The target is a DUF1572 domain-containing protein from Paenibacillus. Its modelled binding site lay across neighbouring helices and the loops that follow them, and the binder was a nanobody.

Target sequence: MDFSMREFKIISKHRMNDQYLVKLRACVEVLDEQVLWQVGEAETNSMGGIVNHIMVHVRRNAAKLIDPTITYKQGMEDSFIPSVQDKVQLMVEVEEAFSSFCAALDNTGAIDMYNVYHVVEHTAYHLGQIIDRVQRLANYRFQFVQTGLNEKTLRAIVQQSLNTSGK

Starting nanobody: EVQLLESGGGEVQPGGSLRLSCAASGFTFSNAALSWYRQAPGKQREWVSTIYRNGSTDYAESVKGRFTISRDNAKNTLYLQMSSLRAEDTAVYYCAAVELDEDGTRLKFYWGQGTLVTVKP

Computed backbone of the complex, before any changes:
């Protein structure tokens, strides 16, 4: 029975694309270039570095959904310090990576649920770090729940996709 | 410029066999994972099988043991050998390709137009 796998893919896709990406975009949007790339005294990575780390993880795992045999020479630790530190380019790469991951989920039948779950968890973990730092450093409070970025809305989107995909 | 052209569809009796082909052009075929999908009327599109760049394969449970996917990189052609066909195999069959770039990180997705397979009652 493929229903559980289909549901898992749809939940994962919408959580990544309609919750995490939207929140991540909002976080980066409110930061000046200097703030995005600075490293505080008690911090090991800049917010921009953490965003790039999410992007690389998502992009690599999208490719692995298509070809599970891929290996990479560079470790994920290198992705915290990208060679190009440019806010606009960073978000272009983030948007493309998330789009590719969602497209890969739509275009593969055999997936490793453990790895997809890990992508979702990894993204959520680092997004939480970024949200907290943005709100403290920018003296800013996001209104995510009030703008519909909540579990109720996500469940509705998932249910809609399950109904239309069944046709 | 990119083309995926399916052929070999048609009508067949239950228990029969059919071989689908997908001729590809406009991308680096050997850098792609290749798949067959199918869509019966009124149903969602369903994954059938994938053959990866290294030649390894995966199959949907509904077709394991009956269908065989293969690729010929010299001819830029993907195949699906179908045997022991059943009424539930009636569908439009689509060829799909996902090309990886030179770094193995970026993906390009391509779809064919489909070929109809009808398994008669």
């Amino acid at each position: 029975m493929d229903f559980s796998m289909r549901e898992f893919k749809i939940i994962s896709k919408h959580r990544m694309n309609d919750q995490y990406l939207v929140k991540l975009r909002a976080c980066v949007e409110v930061l000046d270039e200097q703030v995005l790339w600075q490293v505080g005294e008690a911090e090991t990575n800049s917010m921009g570095g953490i965003v790039n780390h999410i992007m690389v993880h998502v992009r690599r795992n999208a490719a692995k959904l298509i070809d599970p045999t891929i290996t990479y020479k560079q470790g994920m630790e290198d992705s915290f310090i990208p060679s190009v530190q440019d806010k606009v380019q960073l978000m272009v790469e983030v948007e493309e990576a998330f789009s590719s991951f969602c497209a890969a989920l739509d275009n593969t039948g055999a997936i490793d649920m453990y790895n997809v779950y890990h992508v979702v968890e990894h993204t959520a973990y680092h997004l939480g770090q970024i949200i907290d730092r943005v709100q403290r450093l920018a003296n800013y409070r996001f209104q995510f729940v009030q703008t519909g970025l909540n579990e109720k809305t996500l469940r509705a989107i998932v249910q809609q996709s399950l109904n239309t995909s069944g046709k | 410029e990119v083309q995926l052209l399916e052929s070999g569809g048609g009508e067949v009796q239950p228990g029969g066999s059919l071989r689908l082909s997908c001729a590809a052009s406009g991308f680096t075929f050997s850098n792609a994972a290749l798949s067959w999908y199918r869509q019966a009327p009124g149903k969602q599109r369903e994954w059938v099988s994938t053959i990866y760049r290294n030649g390894s394969t995966d199959y949907a449970e509904s077709v394991k043991g009956r269908f065989t996917i293969s690729r010929d990189n010299a001819k830029n052609t993907l195949y699906l050998q179908m045997s022991s066909l059943r009424a539930e195999d009636t569908a439009v069959y689509y060829c799909a390709a996902v090309e990886l770039d030179e770094d193995g990180t970026r993906l390009k997705f391509y779809w064919g137009q489909g070929t109809l397979v009808t398994v008669k009652p």

All structures and binding changes here were predicted by computation, and none was confirmed by measurement. Residues are numbered sequentially along each chain, without an antibody numbering scheme.

At the start, the nanobody's Tyr52, Val98 and Leu107 gathered around target Ile66. Its Arg53 formed a salt bridge with target Asp67, and its Arg106 paired with target Glu93 and Glu96. Framework residues Tyr37, Trp47 and Trp111 lay along the target's Asn107 to Ala110 stretch. Each variant was a swap in the best nanobody so far, the working design, and was compared with it.

With Phe109 to Trp, in CDR3, predicted binding was severely impaired. The phenylalanine had rested against target Ala103, Ala104 and Asn107, at the end of a helix. The variant could not be placed reliably, so I can only suggest that the indole was too bulky there.

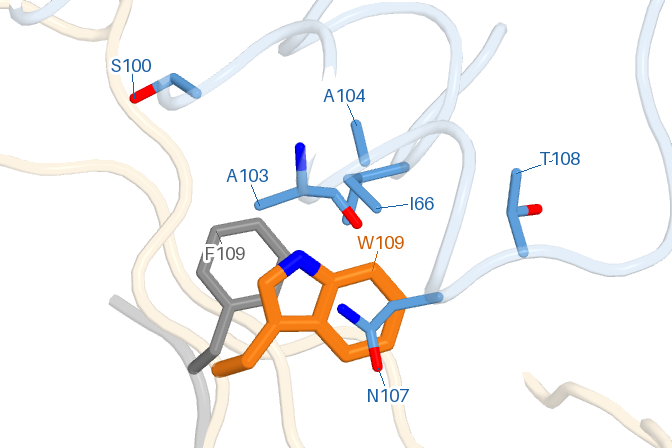
Phe109 to Trp is overlaid on the earlier pose near target Ala103, Ala104 and Asn107, with the old side chain gray, the new one orange and target residues blue. Here and below, any dashes link polar atoms that lie close in one sampled model; the text follows the consensus of the predictions, so the two can differ.

The computed binding change for Phe109 to Tyr was an increase. The ring stayed against target Ala103 and Asn107 and reached Ile66, and the residue now hydrogen-bonded to the backbone of target Ala104. CDR2 also gained contacts with target Asp67 and Thr69. The hydroxyl probably added a polar anchor while preserving the ring's fit. This became the working design.

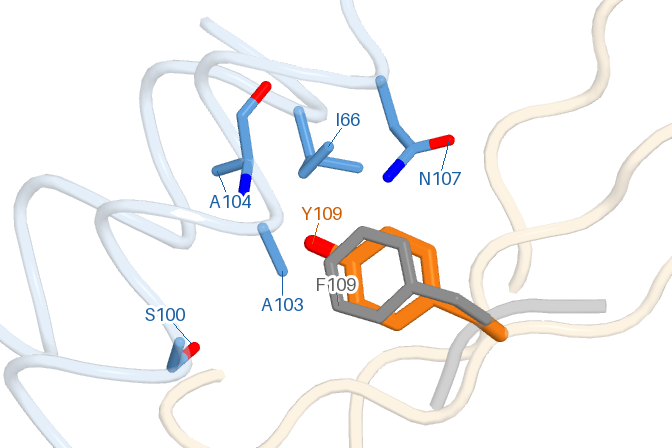
Phe109 to Tyr is shown with target Ile66, Ala103, Ala104 and Asn107.

Tyr109 to Gly amounted to a large predicted setback. Glycine has no side chain to cover the target helix or reach the backbone of its Ala104, and no dependable complex emerged. Extra flexibility in CDR3 may have compounded the loss.

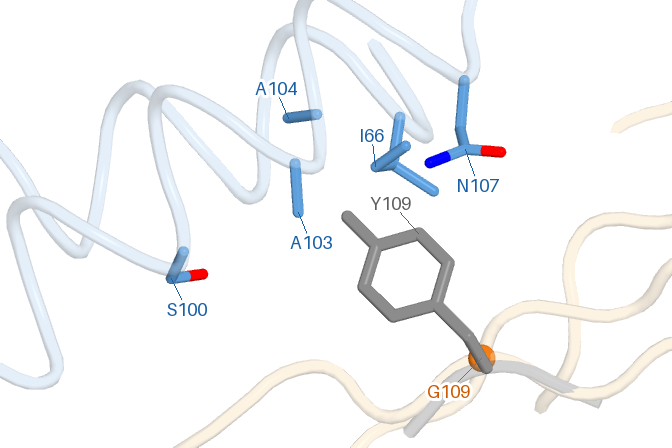
Tyr109 to Gly is overlaid on the earlier pose beside target Ala103, Ala104 and Asn107.

Binding under Asp58 to Phe, in CDR2, was predicted to be much weaker. The aspartate had sat against target Ala110, whereas the variant had no convincing placement. A large hydrophobic ring may fit poorly beside that loop.

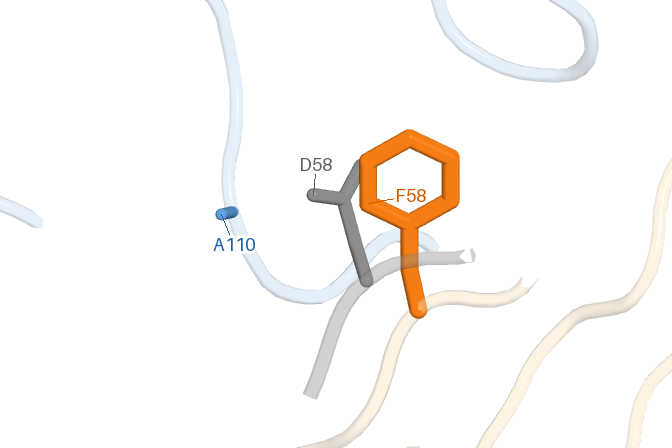
Asp58 to Phe is shown beside target Ala110.

For Gly104 to Arg, in CDR3, the modelled change in binding was a steep decrease. The backbone hydrogen bond to target Tyr72 survived, but the side chain gained nothing. Elsewhere, binder Arg53 lost its backbone hydrogen bond to target Asp67, and binder Tyr109 left target Ile66. I suspect positive charge was unwelcome in a loop already close to target Arg59.

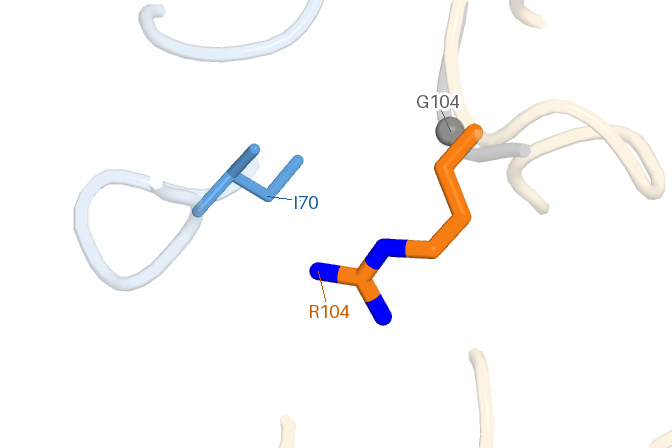
Gly104 to Arg is shown beside target Ile70.

Tyr52 to Asn, in CDR2, came out as a major setback in the prediction. The tyrosine had lain across target Ile66, Asp67 and Pro68, and without it the binding arrangement was uncertain. A short amide presumably could not replace a ring against isoleucine and proline.

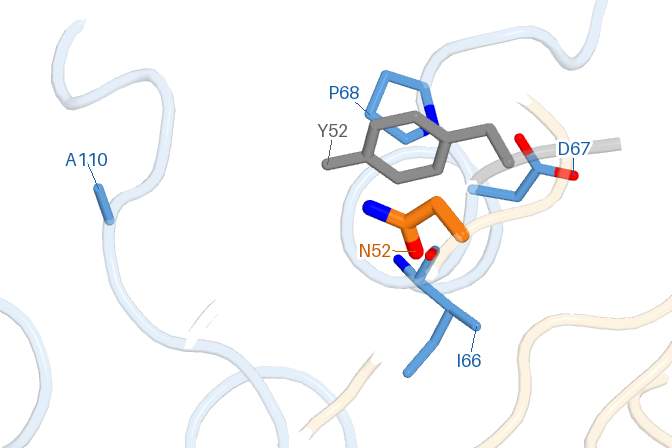
Tyr52 to Asn is shown with target Ile66, Asp67 and Pro68.

With Tyr52 to Asp, expected binding was greatly impaired. The nanobody shifted, and its residue 52 left the target's Ile66 to Pro68 patch to hydrogen-bond with the backbone of target Gly109. Binder Ser35 and Thr50 gained hydrogen bonds, but Tyr37 lost its bond to the target's Asn107 backbone, and Trp47 came off target Gly109 and Ala110. The new polar contacts apparently did not repay the lost aromatic packing.

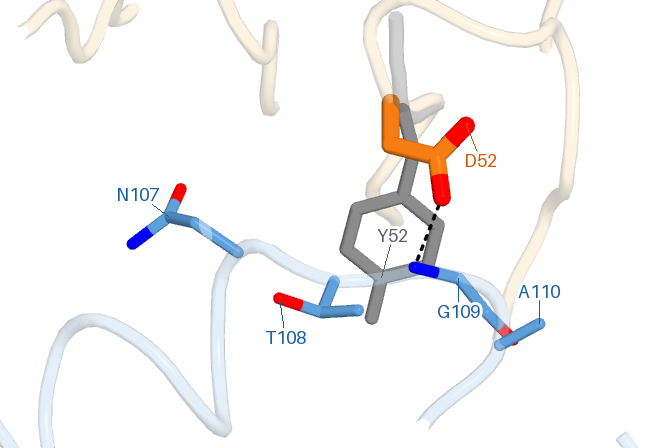
Tyr52 to Asp is shown near target Asn107, Gly109 and Ala110, with the old binder overlaid on the new pose.

The computed change for Tyr52 to Trp was a large decrease in binding. No trustworthy pose replaced the tyrosine's fit over target Ile66 to Pro68. Aromatic character alone seemed insufficient, and ring size or shape probably mattered too.

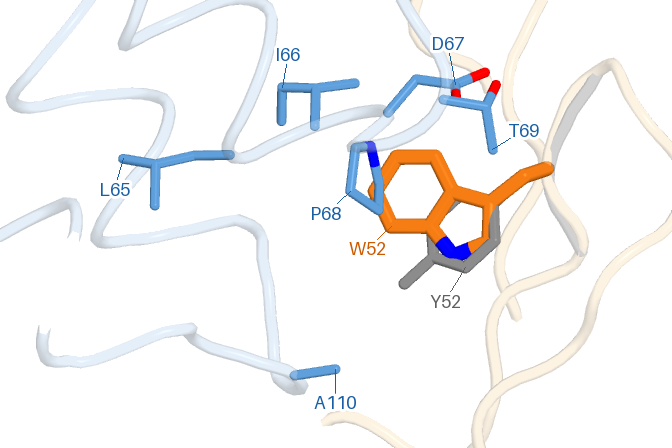
Tyr52 to Trp is overlaid on the earlier pose by target Ile66, Asp67 and Pro68.

Asp58 to Pro was, in sum, a severe predicted setback. The contact with target Ala110 disappeared, and proline found no stable partner. Binder Ala33 and Arg53 picked up contacts, but Arg53 lost its backbone bond to target Asp67, while CDR3 lost its bond to target Tyr72 and the packing of Thr105 against target Arg59. Proline may have distorted the backbone enough to disturb distant parts of the interface.

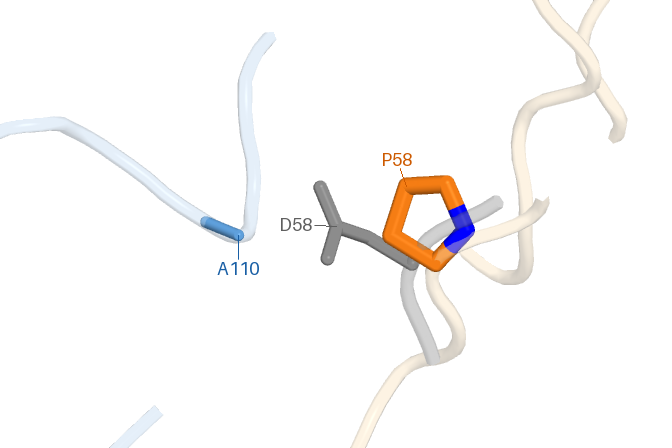
Asp58 to Pro is shown beside target Ala110.

Binding under Thr105 to Val, in CDR3, was predicted to be weaker. Valine lay against target Arg59 and Tyr72 just as threonine had, although the binder's Arg53 backbone bond and its Tyr109 contact with target Ile66 lapsed. The side chains are nearly the same shape, so the hydroxyl may simply suit these polar neighbours better.

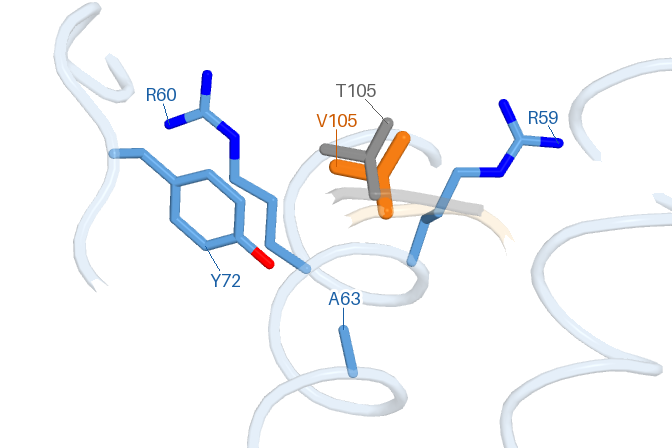
Thr105 to Val is shown with target Arg59 and Tyr72.

For Gly104 to Asp, the modelled binding change was an increase. Aspartate kept the backbone hydrogen bond to target Tyr72 and added packing against target Ile70. Its charge may also have eased the repulsion between binder Arg106 and target Arg59, which would fit the opposite result with arginine. The same Arg53 and Tyr109 contacts lapsed here too, so their loss was a poor explanation for the earlier setbacks. Asp104 joined Tyr109 in the working design.

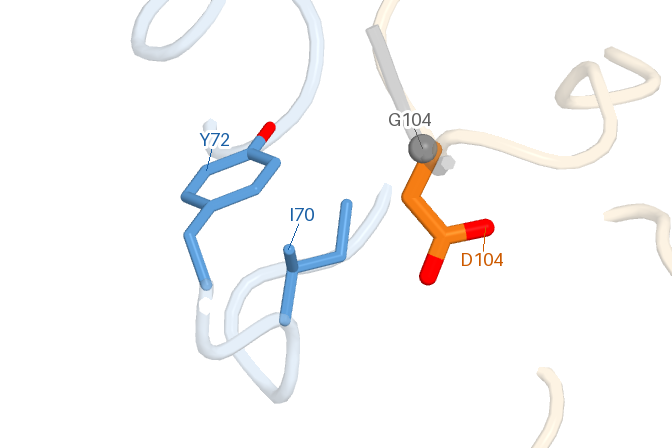
Gly104 to Asp is shown with target Ile70 and Tyr72.

Arg53 to Ile, in CDR2, added up to a large computed setback. The swap removed the salt bridge to target Asp67 and left no well-defined complex. A branched hydrocarbon has little to offer a carboxylate, which likely explains the result.

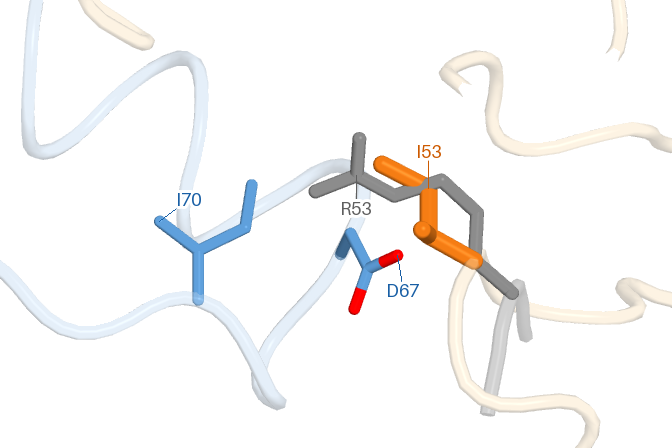
Arg53 to Ile is shown with target Asp67 and Ile70.

With Arg53 to Asn, predicted binding was badly impaired. Again the nanobody could not be placed with any certainty. Asparagine is polar but short and neutral, suggesting that pairing with target Asp67 took arginine's charge, its reach, or both.

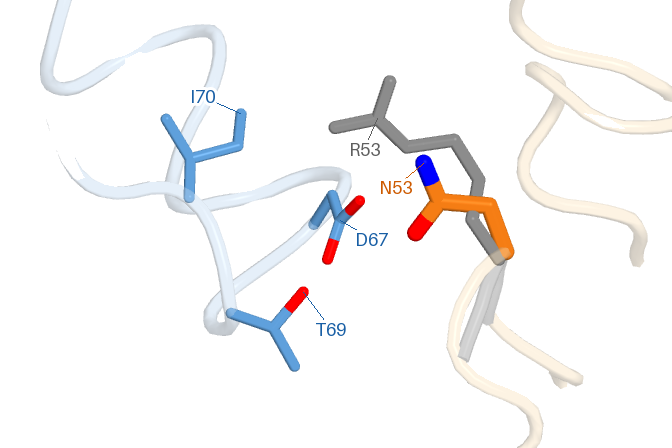
Arg53 to Asn is overlaid on the earlier pose near target Asp67, Thr69 and Ile70.

The expected change for Val98 to Met, in CDR3, was a sharp decrease in binding. Valine had touched only target Ile66, while methionine also reached Ala103, Ala104 and Asn107, the patch occupied by binder Tyr109. Although binder Ala33 and Tyr37 gained contacts, Tyr109 lost its hydrogen bond, Tyr52 left target Pro68 and Asp58 left target Ala110. I read this as a longer side chain displacing more useful interactions.

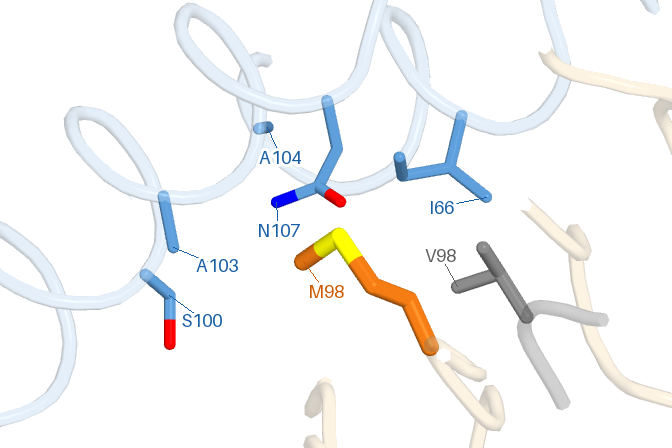
Val98 to Met is shown with target Ile66, Ala103, Ala104 and Asn107.

Tyr52 to Phe was a predicted setback, though milder than the other swaps at this position. The ring still covered target Ile66 and Pro68 but no longer met Asp67, and binder Asp58 lost touch with target Ala110. The ring seemed to do much of the work, with the hydroxyl helping to seat it.

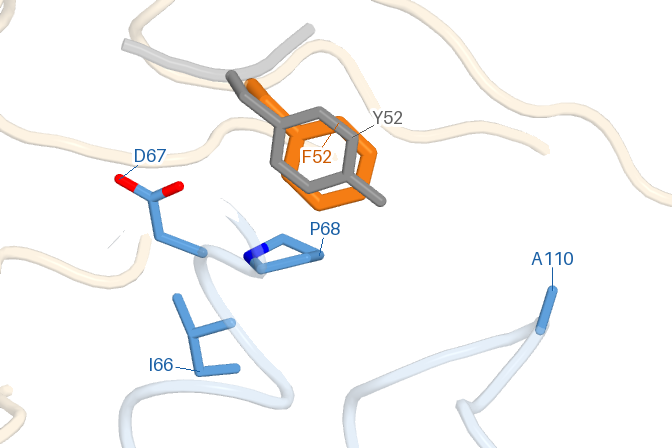
Tyr52 to Phe is shown with target Ile66, Asp67, Pro68 and Ala110.

Binding under Asn54 to Thr, in CDR2, was predicted to be essentially preserved. Asparagine had only grazed target Thr69, and threonine sat against it more fully. That contact apparently counted for little, and the working design kept Asn54.

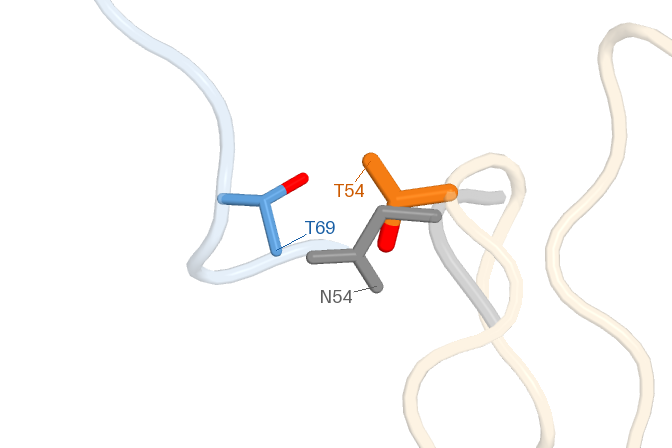
Asn54 to Thr is shown beside target Thr69.

For Ala33 to Thr, in CDR1, the computed binding change was an increase. Alanine had scarcely reached target Ile66, whereas threonine packed against it and hydrogen-bonded to its backbone. A small side chain bearing both a methyl and a hydroxyl plausibly suited this helix end, where backbone groups can lack partners. The swap was kept.

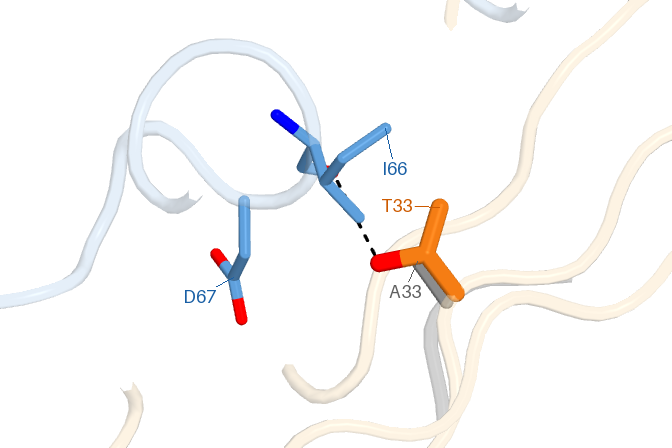
Ala33 to Thr is shown with target Ile66 and Asp67.

The best design overall combined Ala33 to Thr, Gly104 to Asp and Phe109 to Tyr. It was predicted to bind far better than the start, with a confidently modelled interface.

Final nanobody: EVQLLESGGGEVQPGGSLRLSCAASGFTFSNATLSWYRQAPGKQREWVSTIYRNGSTDYAESVKGRFTISRDNAKNTLYLQMSSLRAEDTAVYYCAAVELDEDDTRLKYYWGQGTLVTVKP

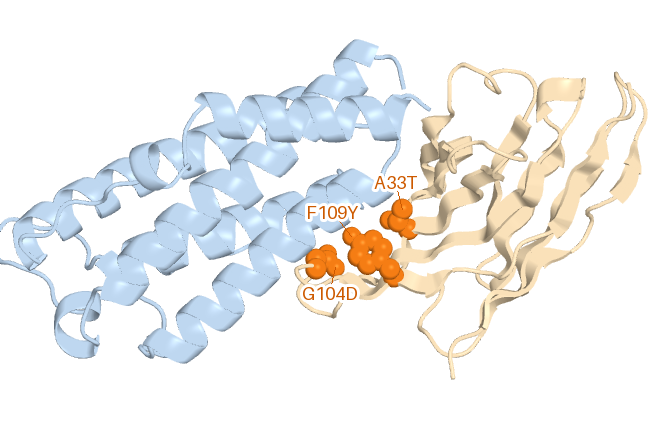
The whole final complex is shown with the target pale blue, the binder pale orange and the side chains that differ from the start as orange spheres.

The predictions favored a binder that surrounds target Ile66 and Pro68 with closely sized side chains and hydrogen-bonds to the target's backbone. On the nanobody, that meant threonine at 33, a compact valine at 98, and tyrosine at both 52 and 109, where phenylalanine was second best. They also favored Arg53 opposite target Asp67, Asp58 beside target Ala110, Asp104 by target Ile70 and Tyr72, and a polar Thr105 near target Arg59. The binder's Tyr37, Trp47, Arg106 and Leu107 contributed to the final interface but were never varied, and position 54 accepted either asparagine or threonine.

The predictions argued against tryptophan or small residues at binder positions 52 and 109, a longer chain at 98, phenylalanine or proline at 58, positive charge at 104, and loss of the arginine at 53. Extra contact tended to pay only when it left the main packing and salt bridges in place.